Mutating a minibinder against a uracil-DNA glycosylase-like protein

The target is a uracil-DNA glycosylase-like domain-containing protein from Sphingomonadaceae, and the binder is a helical design of 92 residues.

Target sequence: MKRLNIAHSEWPEQQGGLMICGYEWGGDGAANAGSSVNDTISCTFVNKELRYGPEALDWPYDKRIRKWFRLWGWPLDHENPGPFERSIIQTNWCDTQNPRMNGDYTLLWQPEQAANFMGHVTHFRPRMILFMGSKLIDALQAPETLEKFEGIVGKCVSPLRTVQRPFDGIRFKVGYQSFERCEVACFPHPSASRGLSDSYIDLFSTEIRSRLNSYAARFSAPLSAGT

Starting binder: DFEKLQNEFSDLIQDIDELLYFNPKPSPAAKELFDRAIAKAQTLLDRFPAEFEFSDINADILLEFAKILGPEAEQRAKELKEKAKAVKAAHQ

Predicted complex (target, then binder):
């Protein structure tokens, strides 16, 4: 089992960073494939094609996440990644490769996979987590897992709140939960959610932008004294 | 209440979506979730015919699931679509 299971280089800004966490690594093995991959090439989440080749630009999961950040008012700079982009951690709850997930999500509750997620939380101490998959925040609520999580990021200060907005279509579930040192949000899986429109995701932009602005304040230094 | 049932229907669709993405095969779990989604939509049409809009998006998604799940599921998705059209016409 790998000590760190991330899709990019390790950067200092990832300490207290923004963790994007899905279920497991994608199909066809592009992130874990050895053929055209050069693991010695430094990259961030936004420029993974430097390591994985140009097809990484078109990975639906990554492409949609970049689009959502743009909707949320934080467009990711692919050409000149700065501290915000370097602070992003892409990992998954499971260390497995598709198609190891099964239809009842039992893999999420296996001790080895919960430990994979918790190992990344321990190492990075993220100040913000974006789960990309509706079941991931449910997996966090398992009593033993939640207790360990609170041991790292502090006690829960706002319990899990799920939101579904009125929409002509599917009302996908978005979850929010706050801890003393970490804000957690849970979104539908970016590439697995048929009928998920960017118009629906945009309904959540005000709340997510506010959380992202608070997170990103560490990278912006206003001219005012003391902050 | 309508909002609760509508949200529960959407939850079922979301669960089927993610399940069939990671395991695009007919399975007892996928068939059970699909049957529950059909039943929930039926309840919404029966109890809230004016409020429940069974959109083309919802109908198309259920038909896509049904293509994976088999001919019985396809028939149920088509029957639901036809019922939704009839209910909409009766309340125009």
């Amino acid at each position: 089992m790998k000590r760190l299971n991330i899709a990019h280089s390790e950067w200092p800004e990832q300490q207290g960073g923004l963790m994007i966490c899905g279920y497991e690594w994608g199909g066809d093995g592009a992130a874990n494939a050895g053929s055209s991959v050069n693991d010695t090439i430094s990259c961030t989440f936004v420029n993974k094609e430097l390591r994985y080749g140009p097809e990484a630009l078109d990975w639906p999961y990554d492409k949609r996440i970049r689009k959502w950040f743009r909707l949320w008012g934080w467009p990711l700079d692919h050409e000149n990644p700065g501290p915000f982009e370097r602070s992003i951690i892409q990992t998954n709850w499971c260390d497995t490769q598709n198609p190891r997930m099964n239809g009842d999500y039992t893999l999420l509750w296996q001790p080895e996979q919960a430990a994979n997620f918790m190992g990344h939380v321990t190492h990075f101490r993220p100040r913000m987590i974006l789960f990309m998959g509706s079941k991931l925040i449910d997996a966090l609520q398992a009593p033993e897992t939640l207790e360990k999580f609170e041991g790292i990021v502090g006690k829960c200060v706002s319990p899990l709140r799920t939101v579904q907005r009125p929409f002509d279509g599917i009302r996908f579930k978005v979850g929010y939960q706050s801890f003393e040192r970490c804000e957690v949000a849970c979104f539908p899986h970016p590439s697995a959610s048929r009928g998920l429109s960017d118009s629906y995701i945009d309904l959540f932009s005000t709340e997510i932008r506010s959380r992202l602005n608070s997170y990103a304040a560490r990278f912006s230094a206003p001219l005012s004294a003391g902050t | 209440d309508f909002e609760k049932l509508q949200n529960e229907f959407s939850d079922l669709i979301q669960d089927i979506d993610e399940l069939l993405y990671f395991n695009p095969k007919p399975s007892p779990a996928a068939k059970e979730l699909f049957d529950r989604a059909i039943a929930k939509a039926q309840t919404l049409l029966d109890r809230f015919p004016a409020e429940f809009e069974f959109s083309d998006i919802n109908a198309d998604i259920l038909l896509e699931f049904a293509k994976i799940l088999g001919p019985e599921a396809e028939q149920r998705a088509k029957e639901l679509k036809e019922k939704a059209k009839a209910v909409k016409a009766a309340h125009q």

The site consists mostly of loops, including the target's stretches from Q164 to K173 and from P188 to G195, with Y105 and K135 contributed by helices. The binder meets it mainly through helix 1. All structures and effects here are predicted, and no measured binding data are involved. Mutations are always in the binder, and each mutant is made from, and compared with, the best design so far.

1. Q6T and Q14M alter helix 1, where Q6 rests against target R171, and Q14 lies on target F172 and hydrogen-bonds to the backbone of K173. By the model's reckoning, this mutant is a weaker binder. Both replacements still pack, but methionine cannot make that hydrogen bond, and binder N7 loses its bond to target R171. Either loss may contribute.

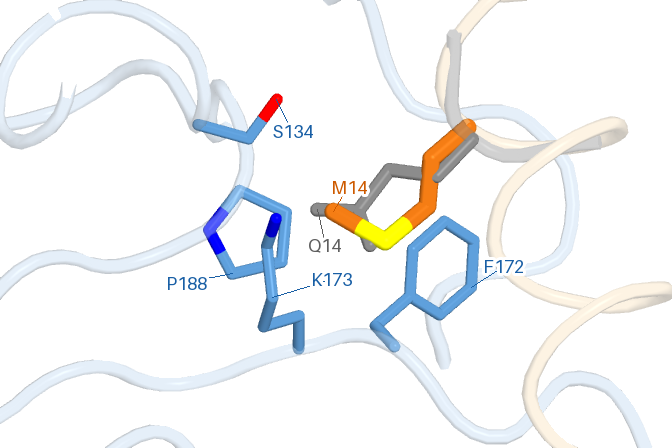
Q14M beside target F172 and K173, with the old side chain gray, the new one orange and target residues blue. These views use one predicted model apiece and draw its polar contacts as dashes; the description keeps to bonds found in a majority of the models.

2. E3R and S10E replace two helix 1 partners of target R171: E3 forms a salt bridge with it, and S10 bonds to its backbone. The mutant is predicted to engage the target far less strongly. No reliable pose emerges. Charge repulsion at position 3 or crowding at position 10 could be responsible.

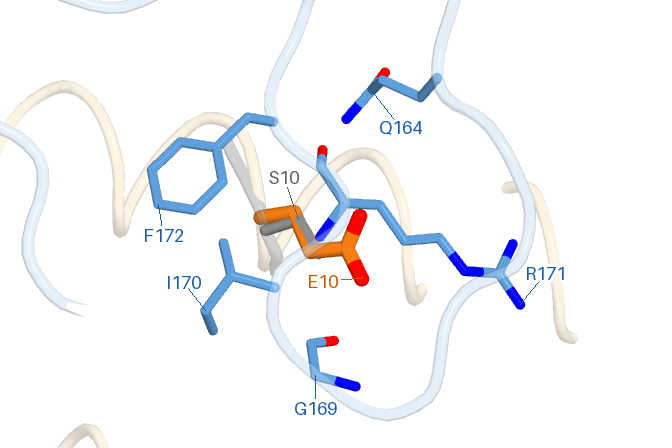
S10E overlaid on the earlier pose, near target I170, R171 and F172.

3. F2W enlarges a residue that grazes target R171, while Q14K puts a charge on the F172 and K173 contact. The computed outcome is a large loss. The model cannot place the binder with confidence. Lysine may be unwelcome beside target K173, though the tryptophan could also matter.

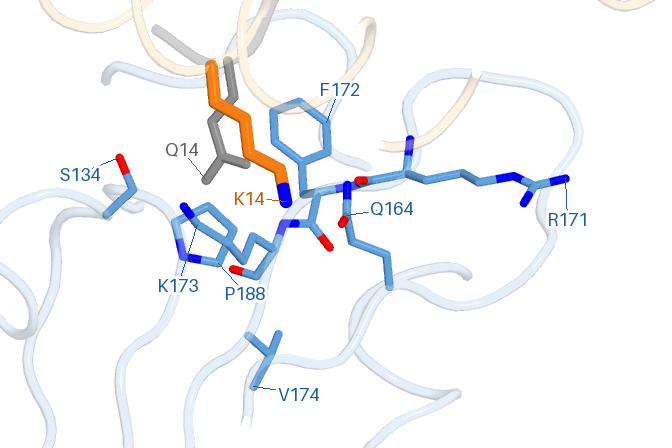
Q14K overlaid on the earlier pose, near target F172 and K173.

4. E18Q and L19I change neighbors in helix 1. E18 hydrogen-bonds to target Y23, S134 and H189, while L19 touches target G103 and bonds through its backbone to Y105. This mutant is predicted to lower affinity sharply. Its pose is uncertain. The network may need a carboxylate, or the branched isoleucine may fit poorly.

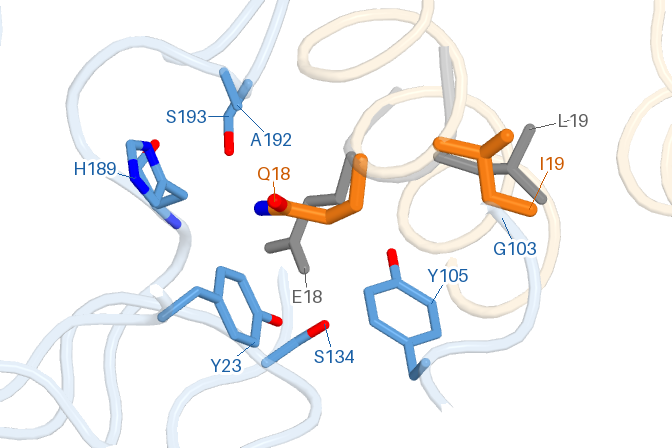
E18Q and L19I overlaid on the earlier pose, near target Y23, G103, Y105 and H189.

5. Q14L alone replaces the glutamine that meets target F172 and K173. The model says it greatly weakens the interface. Leucine keeps the F172 contact but loses the bond to K173's backbone. All three replacements at position 14 appear in poorer mutants, suggesting that it needs glutamine's neutral, hydrogen-bonding amide.

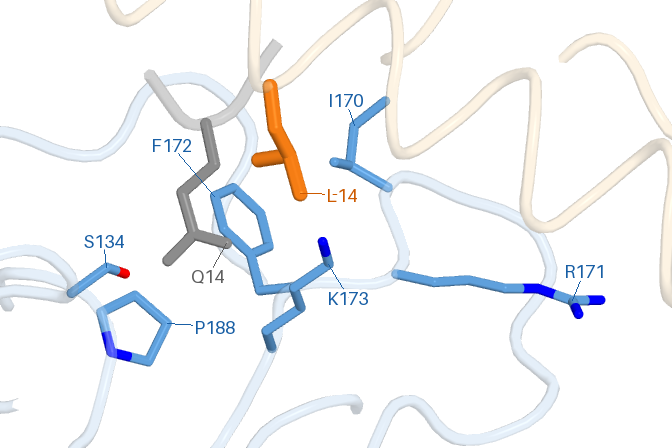
Q14L beside target F172 and K173.

6. S10D and L19K put charges where S10 meets target R171 and L19 meets target G103 and Y105. As modelled, this is a much weaker binder. It has no dependable pose. Neither acid tried at position 10 is tested alone, but a carboxylate may be a poor substitute for a small hydroxyl against the target's backbone.

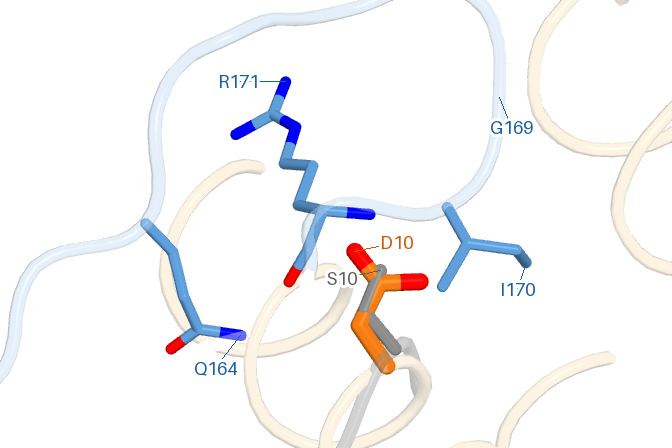
S10D overlaid on the earlier pose, near target Q164, I170 and R171.

7. Q6K changes a contact with target R171, and Y21E removes a helix 1 ring that lies on target S191 and A192 and hydrogen-bonds to S191. The mutant is expected to engage the target about as strongly as the best design so far. The pose shifts, K6 has no steady partner, and E21 meets target H189 and A192. Binder E3 loses its salt bridge while D11 gains one with target K173, a possible trade-off. The starting design stays.

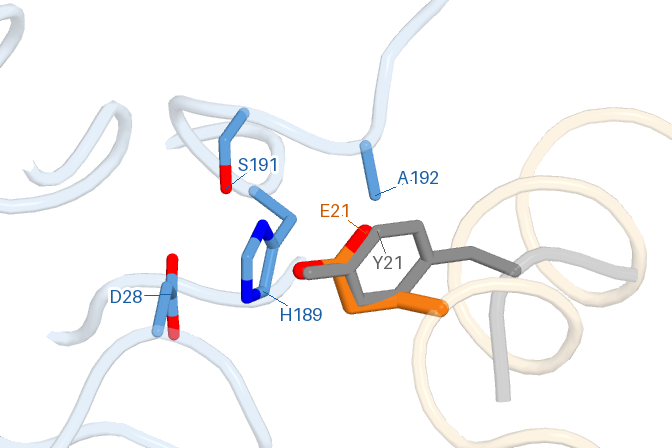
Y21E beside target H189, S191 and A192.

8. N58K and F65W lie in helix 3, where N58 brushes target G169 and I170, and F65 brushes target R194. The predicted result is a large loss. No convincing pose is found. Such faint contacts explain little, although larger side chains might disturb the binder's own packing.

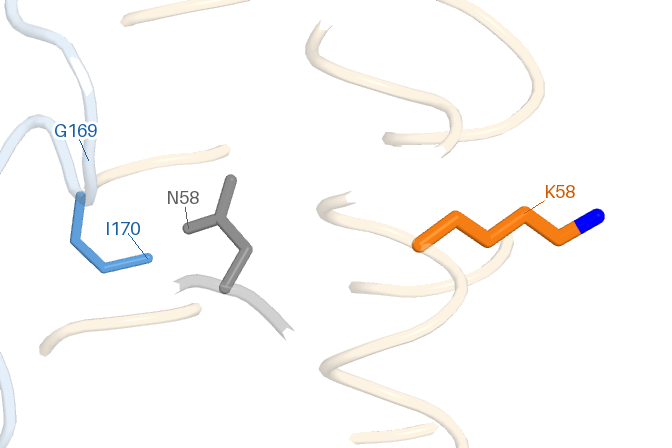
N58K overlaid on the earlier pose, near target G169 and I170.

9. E64L removes a helix 3 acid that only skims target R194. The mutant is computed to be strongly affinity-lowering. The binder's placement becomes uncertain. An acid near that arginine may supply more attraction than its slight contact suggests.

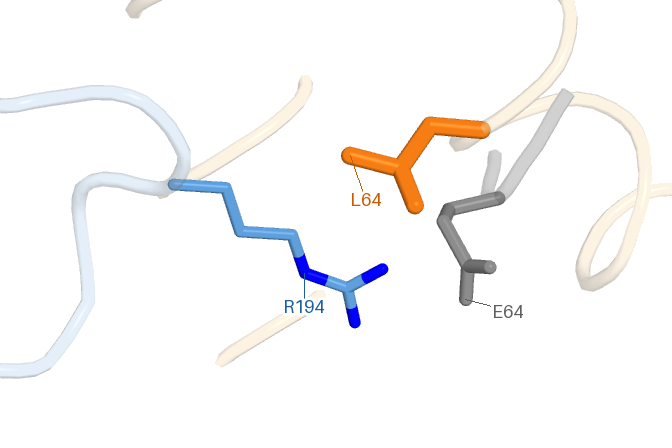
E64L overlaid on the earlier pose, near target R194.

10. F22T shrinks a helix 1 residue nestled against target Y23, M101 and H189. The model says this weakens the interface. Threonine finds hydrogen bonds to the backbone of target M101 and G103, but binder E18 loses bonds to target Y23 and S134. The ring probably both fills space and steadies that network.

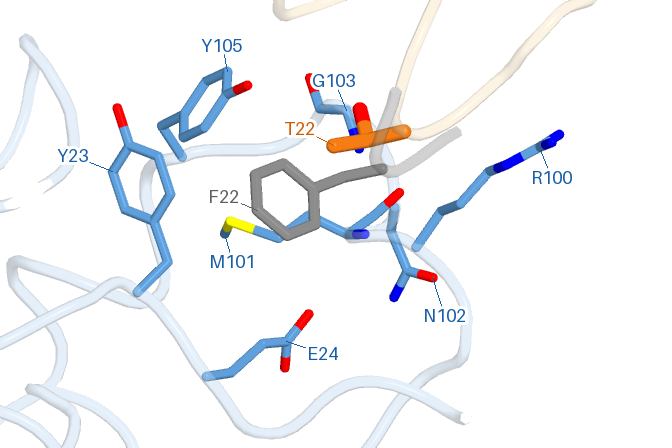
F22T beside target Y23, M101, N102 and G103.

11. N23Y changes a loop residue that grazes target G103, and V87R changes a helix 4 residue with no lasting target contact. By the model's reckoning, this is a stronger binder. The new tyrosine rests on target N102, and binder D15 and L19 gain contacts with target Y105, while R87 stays clear. A snugger fit here may help, though neither mutation is isolated. Both are carried forward.

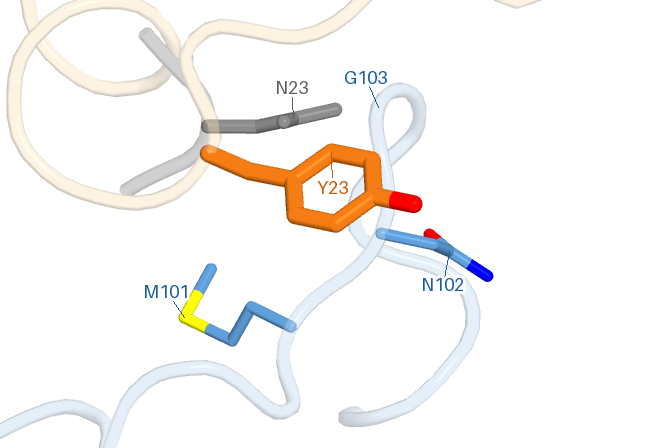
N23Y beside target M101, N102 and G103.

12. I61H replaces a helix 3 side chain lying against target R194. The mutant is predicted to engage the target about equally well. Histidine keeps that contact, and although binder D17 loses its bonds to R194, binder I57 reaches target I170. Position 61 seems to tolerate a more polar residue, but the mutation is not kept.

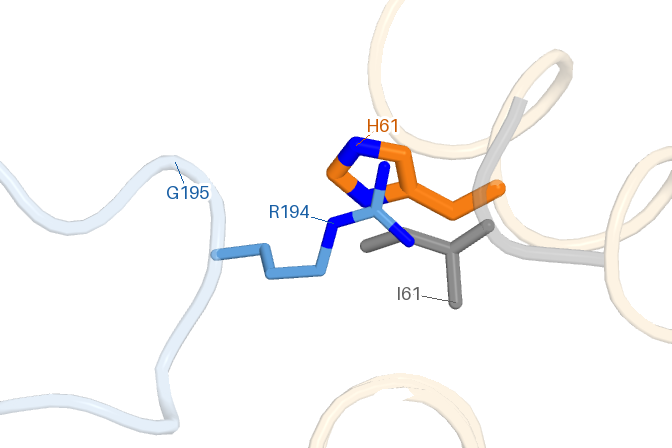
I61H beside target R194 and G195.

13. F2L trims the ring that skirts target R171. The computed outcome is a wash. Leucine makes no consistent target contact, suggesting that this ring adds little to the interface. F2 stays.

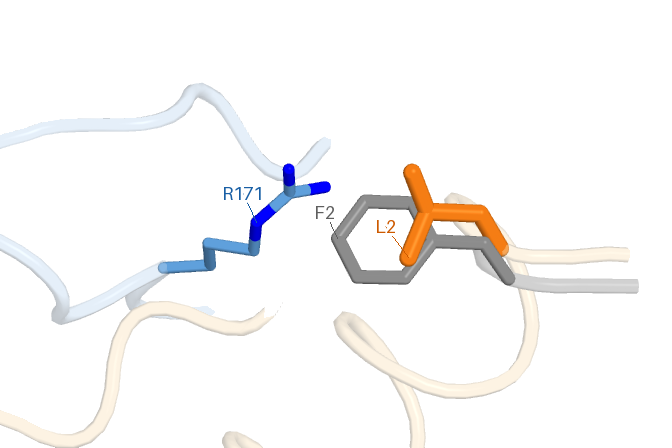
F2L near target R171.

14. D17S shortens a helix 1 acid that forms a salt bridge with target R194 and bonds to its backbone. This mutant is predicted to enhance affinity. Serine gives up the salt bridge but bonds to the backbone of target A192 and R194, and binder I57 gains a contact with target G195. A small, neutral group may sit more comfortably against this loop. D17S joins the best design so far.

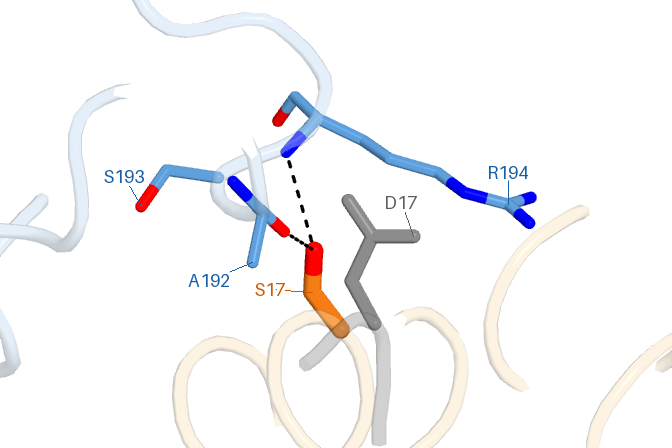
D17S beside target A192, S193 and R194.

15. Y23M replaces the binder's loop tyrosine, which now lies on target N98 and P99. The model says the interface holds up about as well. Methionine retains the P99 contact, so an aromatic ring seems optional. The tyrosine stays.

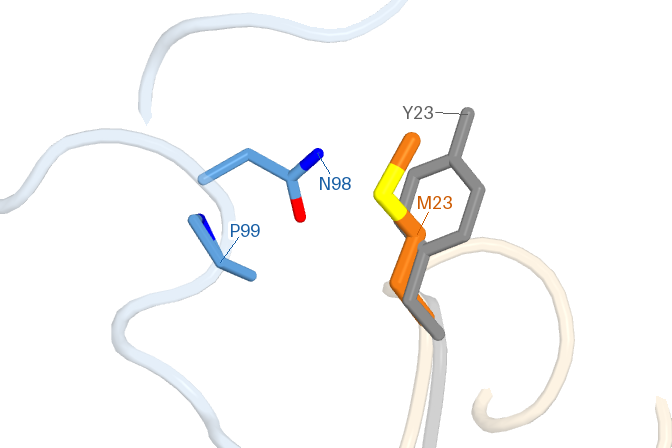
Y23M beside target N98 and P99.

16. D15Y replaces a helix 1 acid that touches target Y105 and pairs with K135, while Y23N restores asparagine at the contact with target N98 and P99. As modelled, the mutant is about as good as the best design so far. Y15 loses the salt bridge but hydrogen-bonds to target K173, and N23 bonds to target N102. New bonds may offset lost ones, and neither mutation is kept.

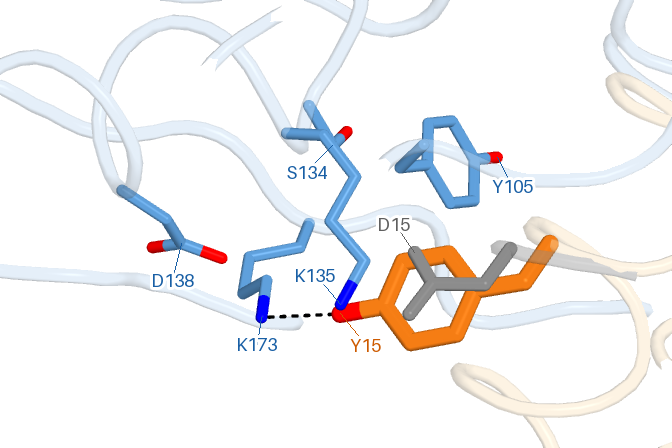
D15Y beside target Y105, K135 and K173.

17. L19Y enlarges a residue touching target G103, D104 and Y105, and K25A trims a loop lysine that brushes target N102 and G103. The mutant is predicted to engage the target more strongly. Of those partners, Y19 keeps only G103 and A25 keeps none, but binder S10, I13 and Q14 gain contacts with target R171, I170 and S193, respectively. Helix 1 may seat better, though the credit cannot be divided. Both mutations are carried forward.

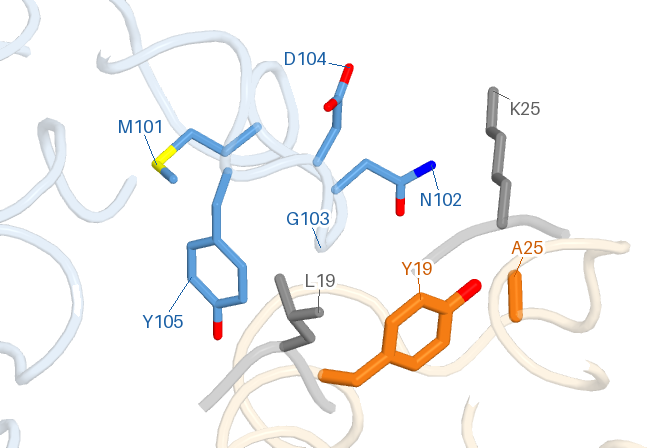
L19Y and K25A near target G103, D104 and Y105.

18. Q6W and D60W add bulk where Q6 rests on target R171 and D60, in helix 3, grazes target R194. The predicted outcome is a large loss. Each tryptophan lies against its arginine, but binder N7 and Q14 lose bonds to target R171 and S193. Other bonds form, so the contacts only partly explain the drop.

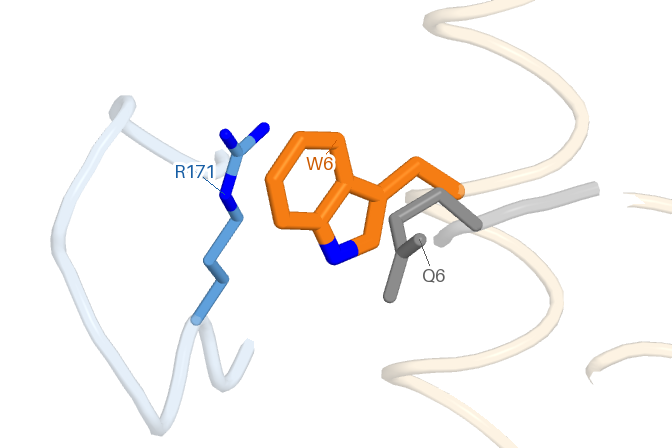
Q6W beside target R171.

The overall best is mutant 17, which carries D17S, L19Y, N23Y, K25A and V87R. It is predicted to bind far better than the starting design, with a confidently modelled interface.

Final binder: DFEKLQNEFSDLIQDISEYLYFYPAPSPAAKELFDRAIAKAQTLLDRFPAEFEFSDINADILLEFAKILGPEAEQRAKELKEKAKARKAAHQ

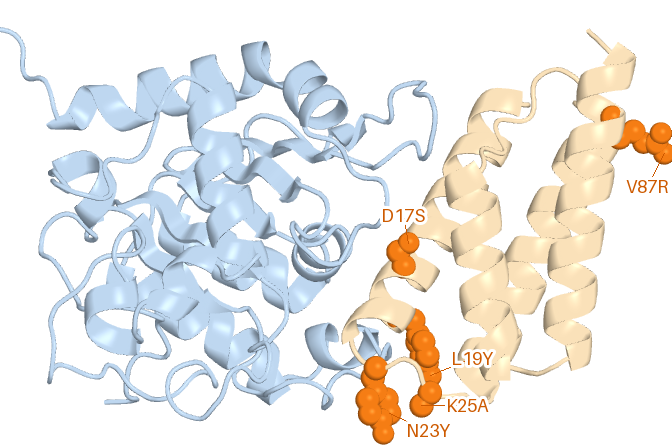
The final complex, with the target pale blue, the binder pale orange and side chains that differ from the start as orange spheres.

The predictions favor a helix that offers polar groups to the target's loops. Binder E3, N7 and S10 gather around target R171, and Q14 supplies an amide by target F172 and S193. Further along, an acid at 18 bonds to target Y23 and Y105, and an aromatic ring at 22 covers target Y23 and H189. In helix 3, E64 ends up in a salt bridge with target R194. The single mutations argue most clearly for keeping Q14, F22 and E64, and for small, neutral serine over aspartate at 17, although serine's backbone bonds do not persist in the final model. Tyrosine at 19 is favored together with alanine at 25, while positions 2, 23 and 61 allow some variety.

The predictions disfavor leucine at 14 or 64 and threonine at 22. Paired mutations also suggest caution with acids at 10, with changing E18, and with extra bulk in helix 3. An added contact is no guarantee of better predicted binding, especially when it costs a neighbor its hydrogen bonds.